Engineer: The site on this alphaproteobacterial nucleoside diphosphate kinase regulator mixes greasy side chains with arginines and acids. How does a nanobody cover the former without stranding the charges?

Analyst: It has to match shape and charge together. Every structure and binding outcome here is computed, not measured.

Engineer: The target is: MSGTEISRKPGKAGKRADKPALIIDEAYHDSLQGLAAGAARQAPDLADRLLEEIERADVRPSAQVPPNVVNIGSSVSFRDEHTGQTRTVTLVFPASADISQGRISLLTPIGVALIGLSEGQQFDWTTRDGETRQLTVLKVEQPARGEAGPAAQA

The starting nanobody is: QVQLQESGGGLVQAGGSLRLSCAASGTTSYDYYDGWYRQAPGKQREWVAGIYYGGFTYYADFVKGRFTISRDNAKNTVFLQMNSLKPEDTAVYYCNRNDEILPGPSGPWGKGTQVTVSS

Modelled complex:
């Protein structure tokens, strides 16, 4: 039985190549690569997908990552366009996952689909039964940290 | 929706062990989020452990190191091995399979299986 397929709304082929759709925080770049490598045996399709996203992404210093981009620790609200329901999750590394507090591991199909997306972008989720749901990122909130510098936000 | 049936509960002395089973009917899936939850009298149902894509496992802090969730996809069965049981672990235990996009509980709950830990 094949795994759940996650696809990002890619935009048109070739036309999106002049602007990367993904932005990844340099602070997590090595950790993300290590995570994908560690998952290669247990979840090879997920590991390959994560590596593909990392490879094509625009890796930026933390201060240059826009606040509306999904990053590790981000609280992400998204809408299932089929049902109209809105859900909120916090994206974390696997060791910090806690379903009761809405902390979802990056090493999940939804986590890999979300990392690096911006508010307003869509991604597809295909269930095991072959049903495709279109999901829209509505809001991204970054964790509150003792952030120094002029880009610091609430 | 997949129908789930919990079993394996019982009465056990503190420090003892139990193995709970959750038999699912319907299609097998490696991508479903399967979770164990528990509810003690007068308390809200709380998440205990989960197993998700790739067989990765997750645990609530209060059971970490004592409980182990596992899944046998060939038998379409989820297990919870509970070791070093404490009286505070006394509750009805439920399994729940989520085939929605998010991990977490979905759909109706089963009857559960009673675990009673005596001191």

What holds them together?

Analyst: Numbering runs sequentially along each chain, not by an antibody scheme. The nanobody's CDR1 reaches target Arg128, CDR2 lies against helical residues including Leu46 and Pro109, and CDR3 covers a strand surface around Phe78. The framework tryptophan meets target Asp98 and Ile99.

Engineer: Edits are always in the nanobody, and the partners I name are the target's. Take G54Q/L102I/P103N. Gly54 in CDR2 grazes Gln42 and Ala43. In CDR3, Leu102 contacts Phe78, Arg87, Val89 and Ile110, and Pro103 contacts Ile99 and Ile104. How would you classify predicted binding?

Analyst: Decreased from the start, with no reliable pose. Losing proline may loosen the loop, but the edits can't be separated.

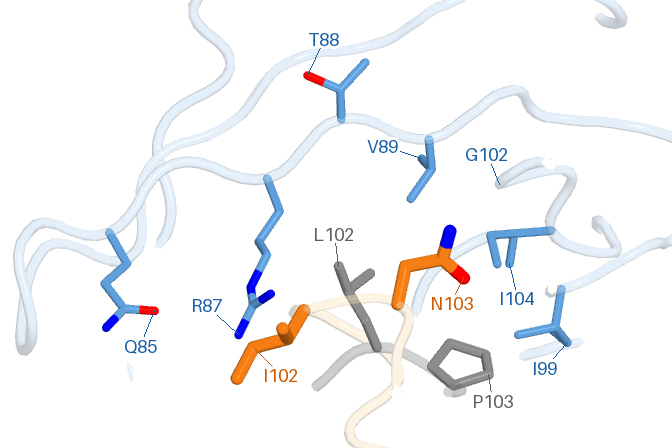
L102I/P103N overlaid on the earlier pose near target Arg87, Val89 and Ile99, with old side chains gray, new ones orange and target residues blue. Here and below, any dashes link polar atoms that lie close in one sampled model; the text goes by what most predictions agree on, which may be fewer bonds.

Engineer: How does Y53F/G54R/Y58R/L102V look? In CDR2, Tyr53 rests on Leu46 and Pro109, while Tyr58 meets Pro94 and Ala97 and hydrogen-bonds to Ser105.

Analyst: Very poor: predicted binding deteriorates sharply, and the pose is uncertain. Two added arginines may suit this largely uncharged surface badly.

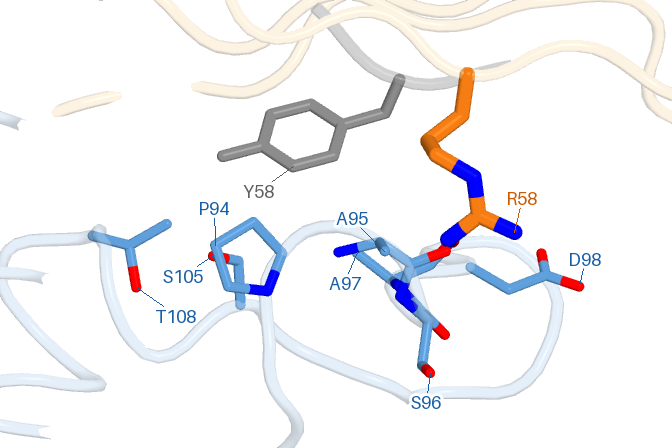
Y58R beside target Pro94, Ala97 and Ser105.

Engineer: Would Y52K/G55N/I101W/G104V disrupt binding? Tyr52 covers Thr108 and Pro109, and Ile101 sits against Phe78, Trp125 and Leu135. Gly55 brushes Gln42, and Gly104 brushes Ile99.

Analyst: Yes, severely, in the prediction. No dependable pose emerges, though charge at 52 and bulk at 101 are plausible costs.

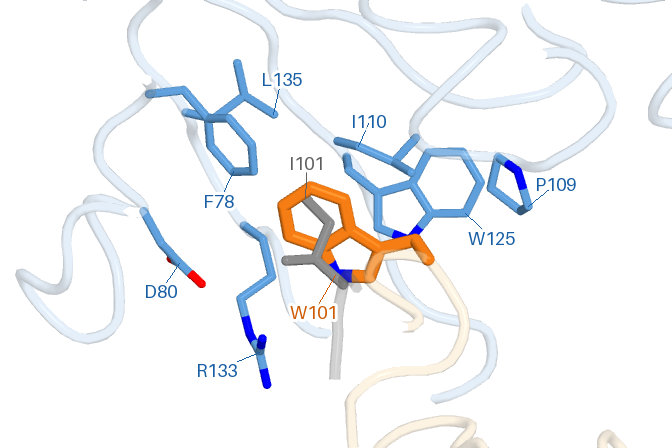
I101W among target Phe78, Trp125 and Leu135.

Engineer: F56Y/I101P/L102F/G104S changes three CDR3 residues plus CDR2's Phe56, which touches Ala39, Gln42, Ala43 and Leu107. Tighter or looser?

Analyst: Looser, as modelled, with no settled placement. Proline at 101 could distort the loop, whatever the other edits do.

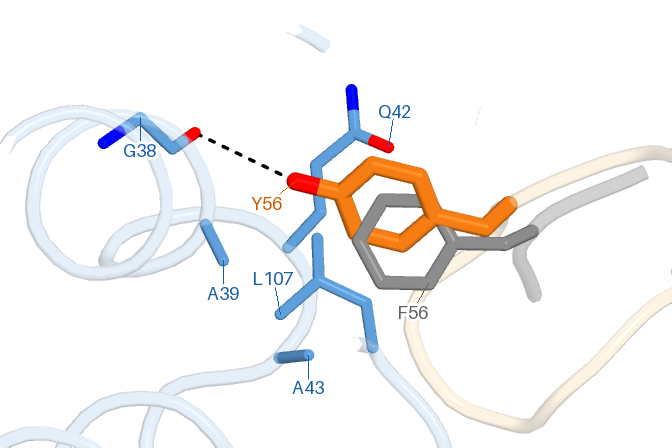
F56Y near target Ala39, Gln42 and Leu107.

Engineer: What would you anticipate from Y52F/G54Q/L102F/S106D? Tyr52 and Leu102 have the packing described, Gly54 has very little, and Ser106 in CDR3 has no stable partner.

Analyst: A predicted improvement, so this becomes the current lead. Phe102 spreads over target Phe78, Asp80, Gln85, Thr86 and Arg87, and Asp106 forms a salt bridge with that arginine. Phe52 keeps Thr108, and Gln54 reaches Pro109.

The pose also shifts. The nanobody's Tyr53 trades Leu46 and Pro109 for Arg128, its Asp99 pairs with Arg133, its Glu100 meets Pro109, and its Pro103 leaves Ile99. Broader packing and charge pairing probably help, but no edit is isolated.

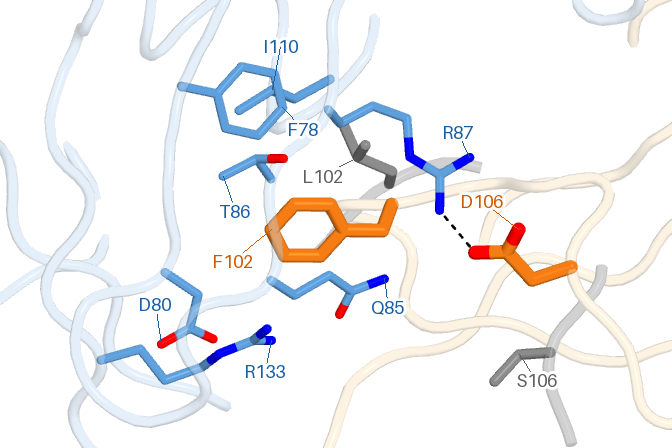
L102F/S106D beside target Phe78, Asp80 and Arg87.

Engineer: Does Q54G/F56Y/I101V lose or gain affinity against that lead? Gln54 touches Pro109; Phe56 now contacts Ala39, Ala43, Leu46 and Leu107; Ile101 contacts Phe78, Ile110, Trp125 and Leu135.

Analyst: It loses predicted affinity and has no trustworthy pose. Shortening 54 and 101 may give up packing.

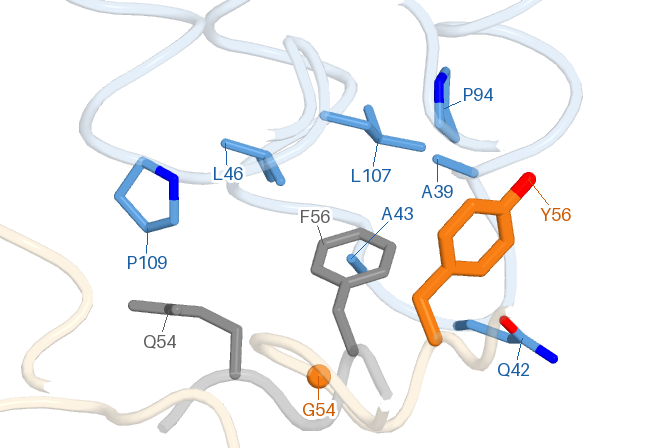
F56Y/Q54G near target Ala43, Leu46 and Pro109.

Engineer: Classify S29R/Q54L/G55R/F56W. Ser29 in CDR1 skims Thr127, Asp129 and Glu131. Gly55's backbone hydrogen-bonds to Gln42, between the packed Gln54 and Phe56.

Analyst: Computed binding is greatly decreased, and the docking is unclear. Glycine allows backbone angles that arginine resists, so the CDR2 turn may be strained.

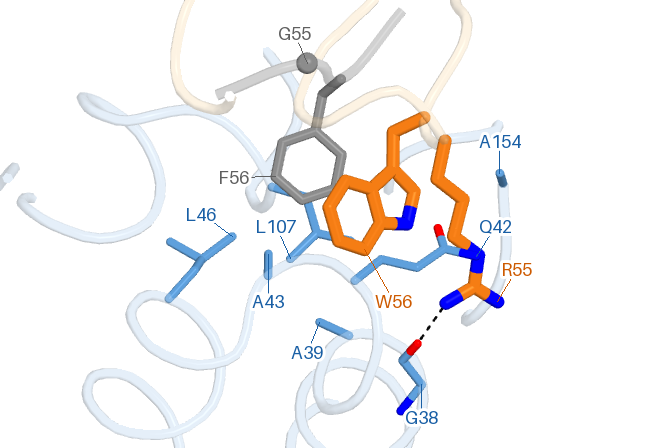
F56W/G55R near target Gln42, Ala43 and Leu46.

Engineer: How about S29L/Y33S/Q54I/F56H? Besides those same contacts at 29, 54 and 56, it alters CDR1's Tyr33, which leans on Ile99.

Analyst: The outlook is poor, with much weaker predicted binding and no convincing pose. Smaller, more polar residues at both 33 and 56 may cover the greasy partners less well.

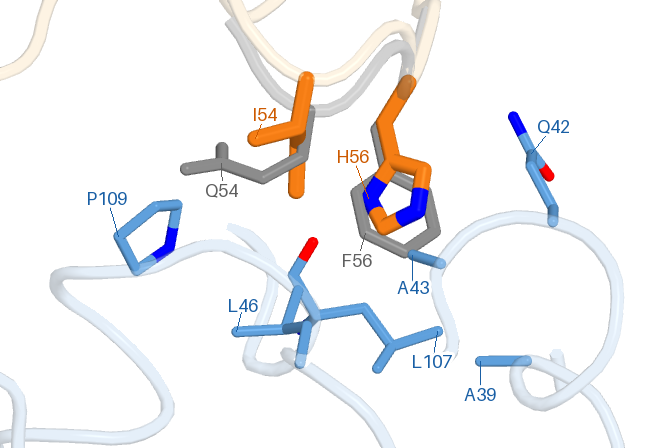
F56H/Q54I overlaid on the earlier pose, near target Leu46, Leu107 and Pro109.

Engineer: Is Y32E/F56W/Y58L/D99M disruptive? Tyr32 grazes Arg128, Phe56 sits by Leu46, and Asp99 pairs with Arg133. Tyr58 packs from Pro94 to Thr108, hydrogen-bonding to Ser105 and the Leu107 backbone.

Analyst: Yes, the models predict heavy disruption and can't place it firmly. Methionine cannot keep the Arg133 salt bridge, which is one possible cause.

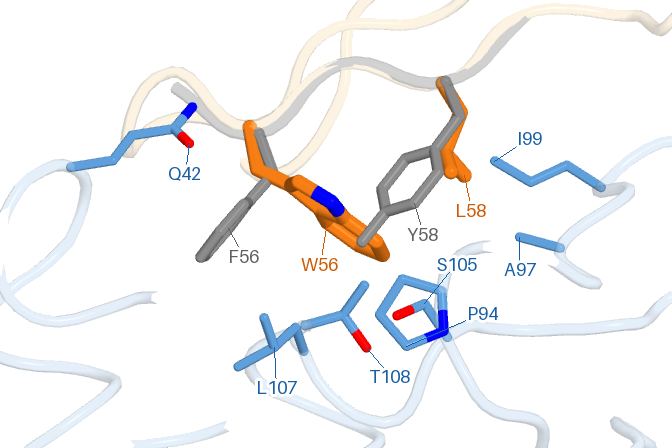
F56W/Y58L overlaid on the earlier pose, near target Gln42, Ser105 and Leu107.

Engineer: Y32R/F52H/F102L/D106S changes the light touch on Arg128, the Thr108 contact, and the ring and acid at Arg87. Tighter or looser than the current lead?

Analyst: Far looser by prediction, with the pose unresolved. It undoes both additions at target Arg87 and may put a positive charge near Arg128.

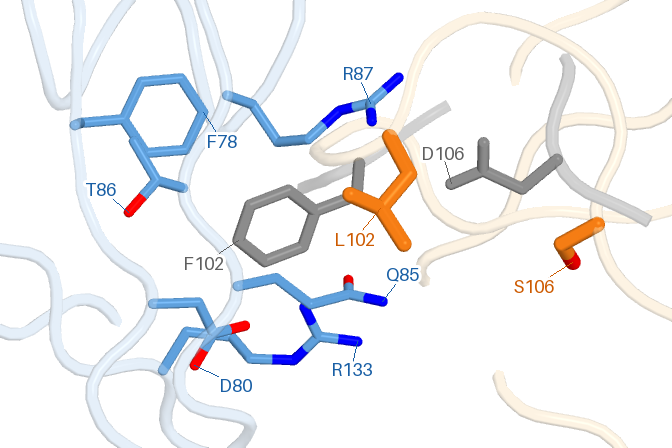
F102L/D106S beside target Phe78 and Arg87.

Engineer: And F52I/F56V/F102L/D106E? It replaces the rings on Thr108, Leu46 and Phe78, and lengthens the acid paired with Arg87.

Analyst: Expect a steep decline, with no secure pose. Keeping the charge isn't enough here, perhaps because three aromatic surfaces go at once.

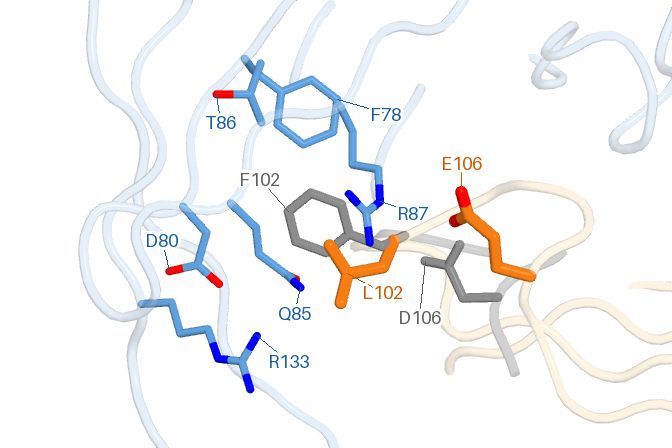
F102L/D106E beside target Phe78, Asp80 and Arg87.

Engineer: Does F52E/F56Y/G104A gain or lose? Phe52 lies on Thr108, Phe56 on the patch around Leu46, and Gly104's backbone now hydrogen-bonds to Arg87.

Analyst: It loses a great deal of predicted affinity and lacks a clear pose. Burying glutamate at 52 could be costly, as could restricting the backbone at 104.

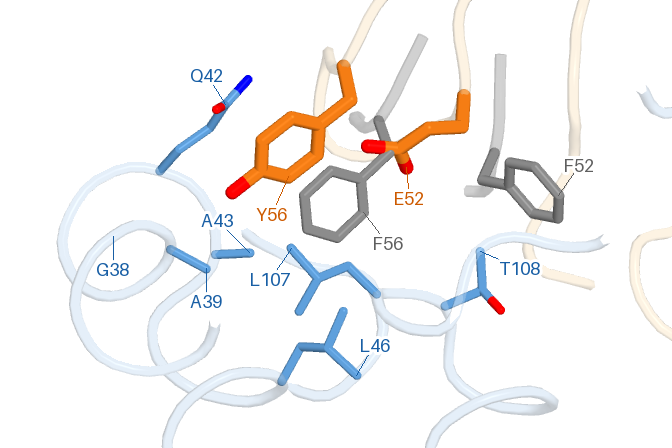
F56Y/F52E near target Leu46, Leu107 and Thr108.

Engineer: How would you classify F56Y/Y58L/P105L? Phe56 has that same patch, Tyr58 has its hydrogen bonds to target Ser105 and Leu107, and CDR3's Pro105 only brushes Arg87.

Analyst: Predicted binding is greatly increased, making this the current lead. Tyr56 contacts target Ala43, Leu46 and Pro109. Leu58 keeps only packing on target Ser105, while Leu105 reaches target Ser100. The nanobody's Trp47 gains Ala97 and a backbone hydrogen bond to Ser100, and its Phe102 loses Thr86.

The smaller residue at 58 may let the framework settle closer. F56Y and Y58L both appear in weaker designs too, so their company matters and the credit is shared.

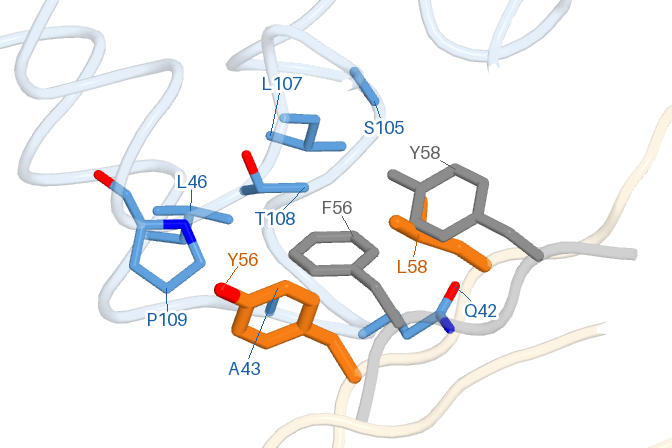
F56Y/Y58L near target Leu46, Ser105 and Pro109.

Engineer: How does S29W/Y33L/E100Y/I101W look? Ser29 skims Arg128 and Asp129, Tyr33 touches Ile99, Glu100 touches Pro109, and Ile101 nestles among Ile110, Trp125, Arg133 and Leu135.

Analyst: Poor: modelled binding falls a long way. Trp29 packs on target Asp129, Leu33 and Tyr100 keep their predecessors' partners, and Trp101 extends to Ala113 and Phe123 while leaving Arg133. The nanobody's Asp106 loses its salt bridge with Arg87. The added bulk may displace CDR3, so touching more residues needn't help.

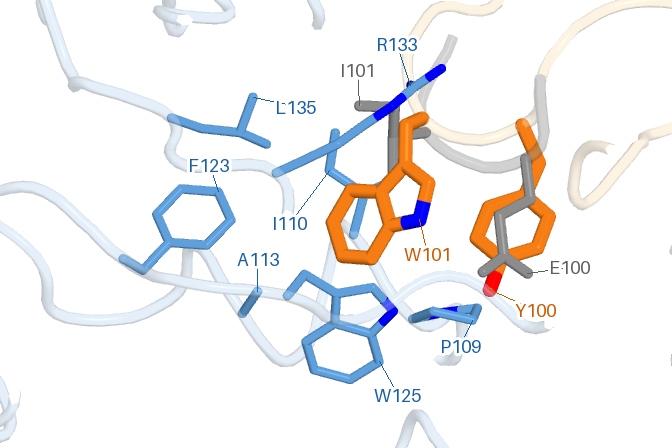
I101W/E100Y near target Pro109, Phe123 and Trp125.

Engineer: Would Y33W/Y53R/Y56F/F102I disturb binding? Tyr53 packs against and hydrogen-bonds to Arg128; the other three rings cover Ile99, Leu46 and Phe78, respectively.

Analyst: Yes, badly, according to the prediction, and no firm pose remains. Arginine at 53 could be repelled by target Arg128, and the ring at 102 is gone too.

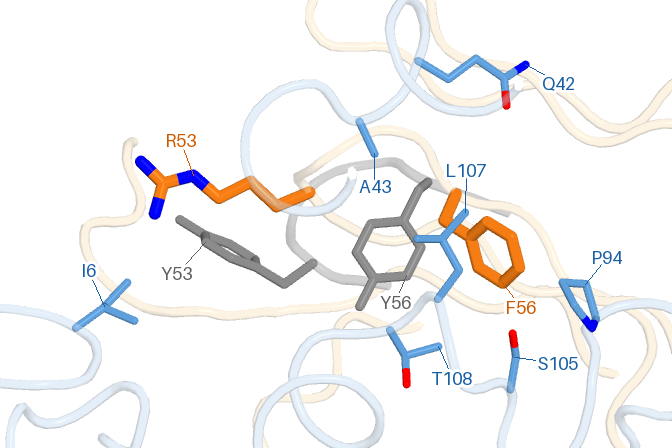
Y56F/Y53R, with target Gln42, Ala43 and Leu107.

Engineer: Is S29T/Y33I/Y56W/L105S tighter or looser? Ser29 is at the margin by Arg128, Tyr33 rests on Ile99, Tyr56 on Ala43, Leu46 and Pro109, and Leu105 on Ser100.

Analyst: Neither; predicted affinity roughly matches the current lead, which stays. Trp56 keeps that packing and hydrogen-bonds to the target's Gln42 backbone. The nanobody's Thr29 makes a backbone hydrogen bond to Arg128, and its Pro103 gains Ile104. However, its Ile33 only grazes Ile99, and its Ser105 has no lasting partner. Gains and losses may cancel.

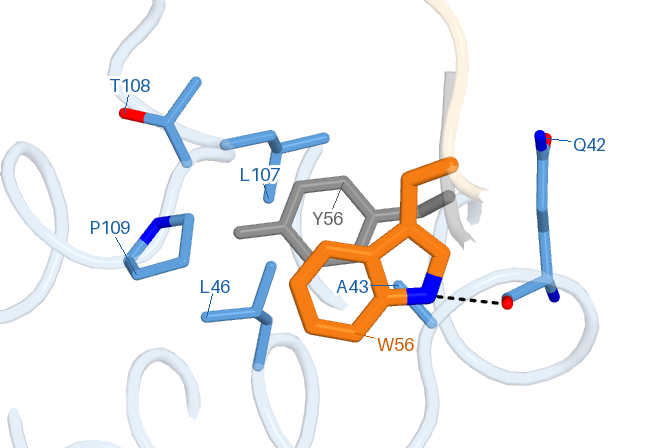
Y56W near target Gln42, Leu46 and Pro109.

Engineer: Which design is best overall?

Analyst: The one carrying Y52F/G54Q/F56Y/Y58L/L102F/P105L/S106D. It is predicted to bind far better than the start, with moderate confidence in its interface.

Its sequence is: QVQLQESGGGLVQAGGSLRLSCAASGTTSYDYYDGWYRQAPGKQREWVAGIFYQGYTLYADFVKGRFTISRDNAKNTVFLQMNSLKPEDTAVYYCNRNDEIFPGLDGPWGKGTQVTVSS

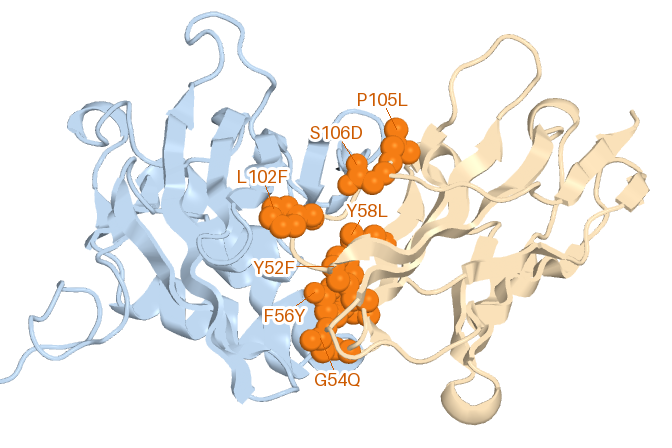
The final complex, with target pale blue, nanobody pale orange and side chains differing from the start as orange spheres.

Engineer: So what does this target want?

Analyst: The predictions favor acids facing its arginines: the nanobody's Asp31 at Arg128, Asp99 at Arg133 and Asp106 at Arg87. They favor aromatic rings at 52 on Thr108 and Pro109, at 53 against Arg128, at 56 by Leu46, and at 102 over Phe78 and Arg87. Position 101 suits isoleucine against Trp125 and Leu135. Leucine serves at 58, alongside framework Trp47 on the target's Ala97 to Ser100 stretch, while 33 and 105 seem more forgiving.

They disfavor designs that add charge to CDR2, resize 101, strip the ring from 102, or replace the glycines at 55 and 104. Since edits always come in groups, those cautions are inferences about combinations.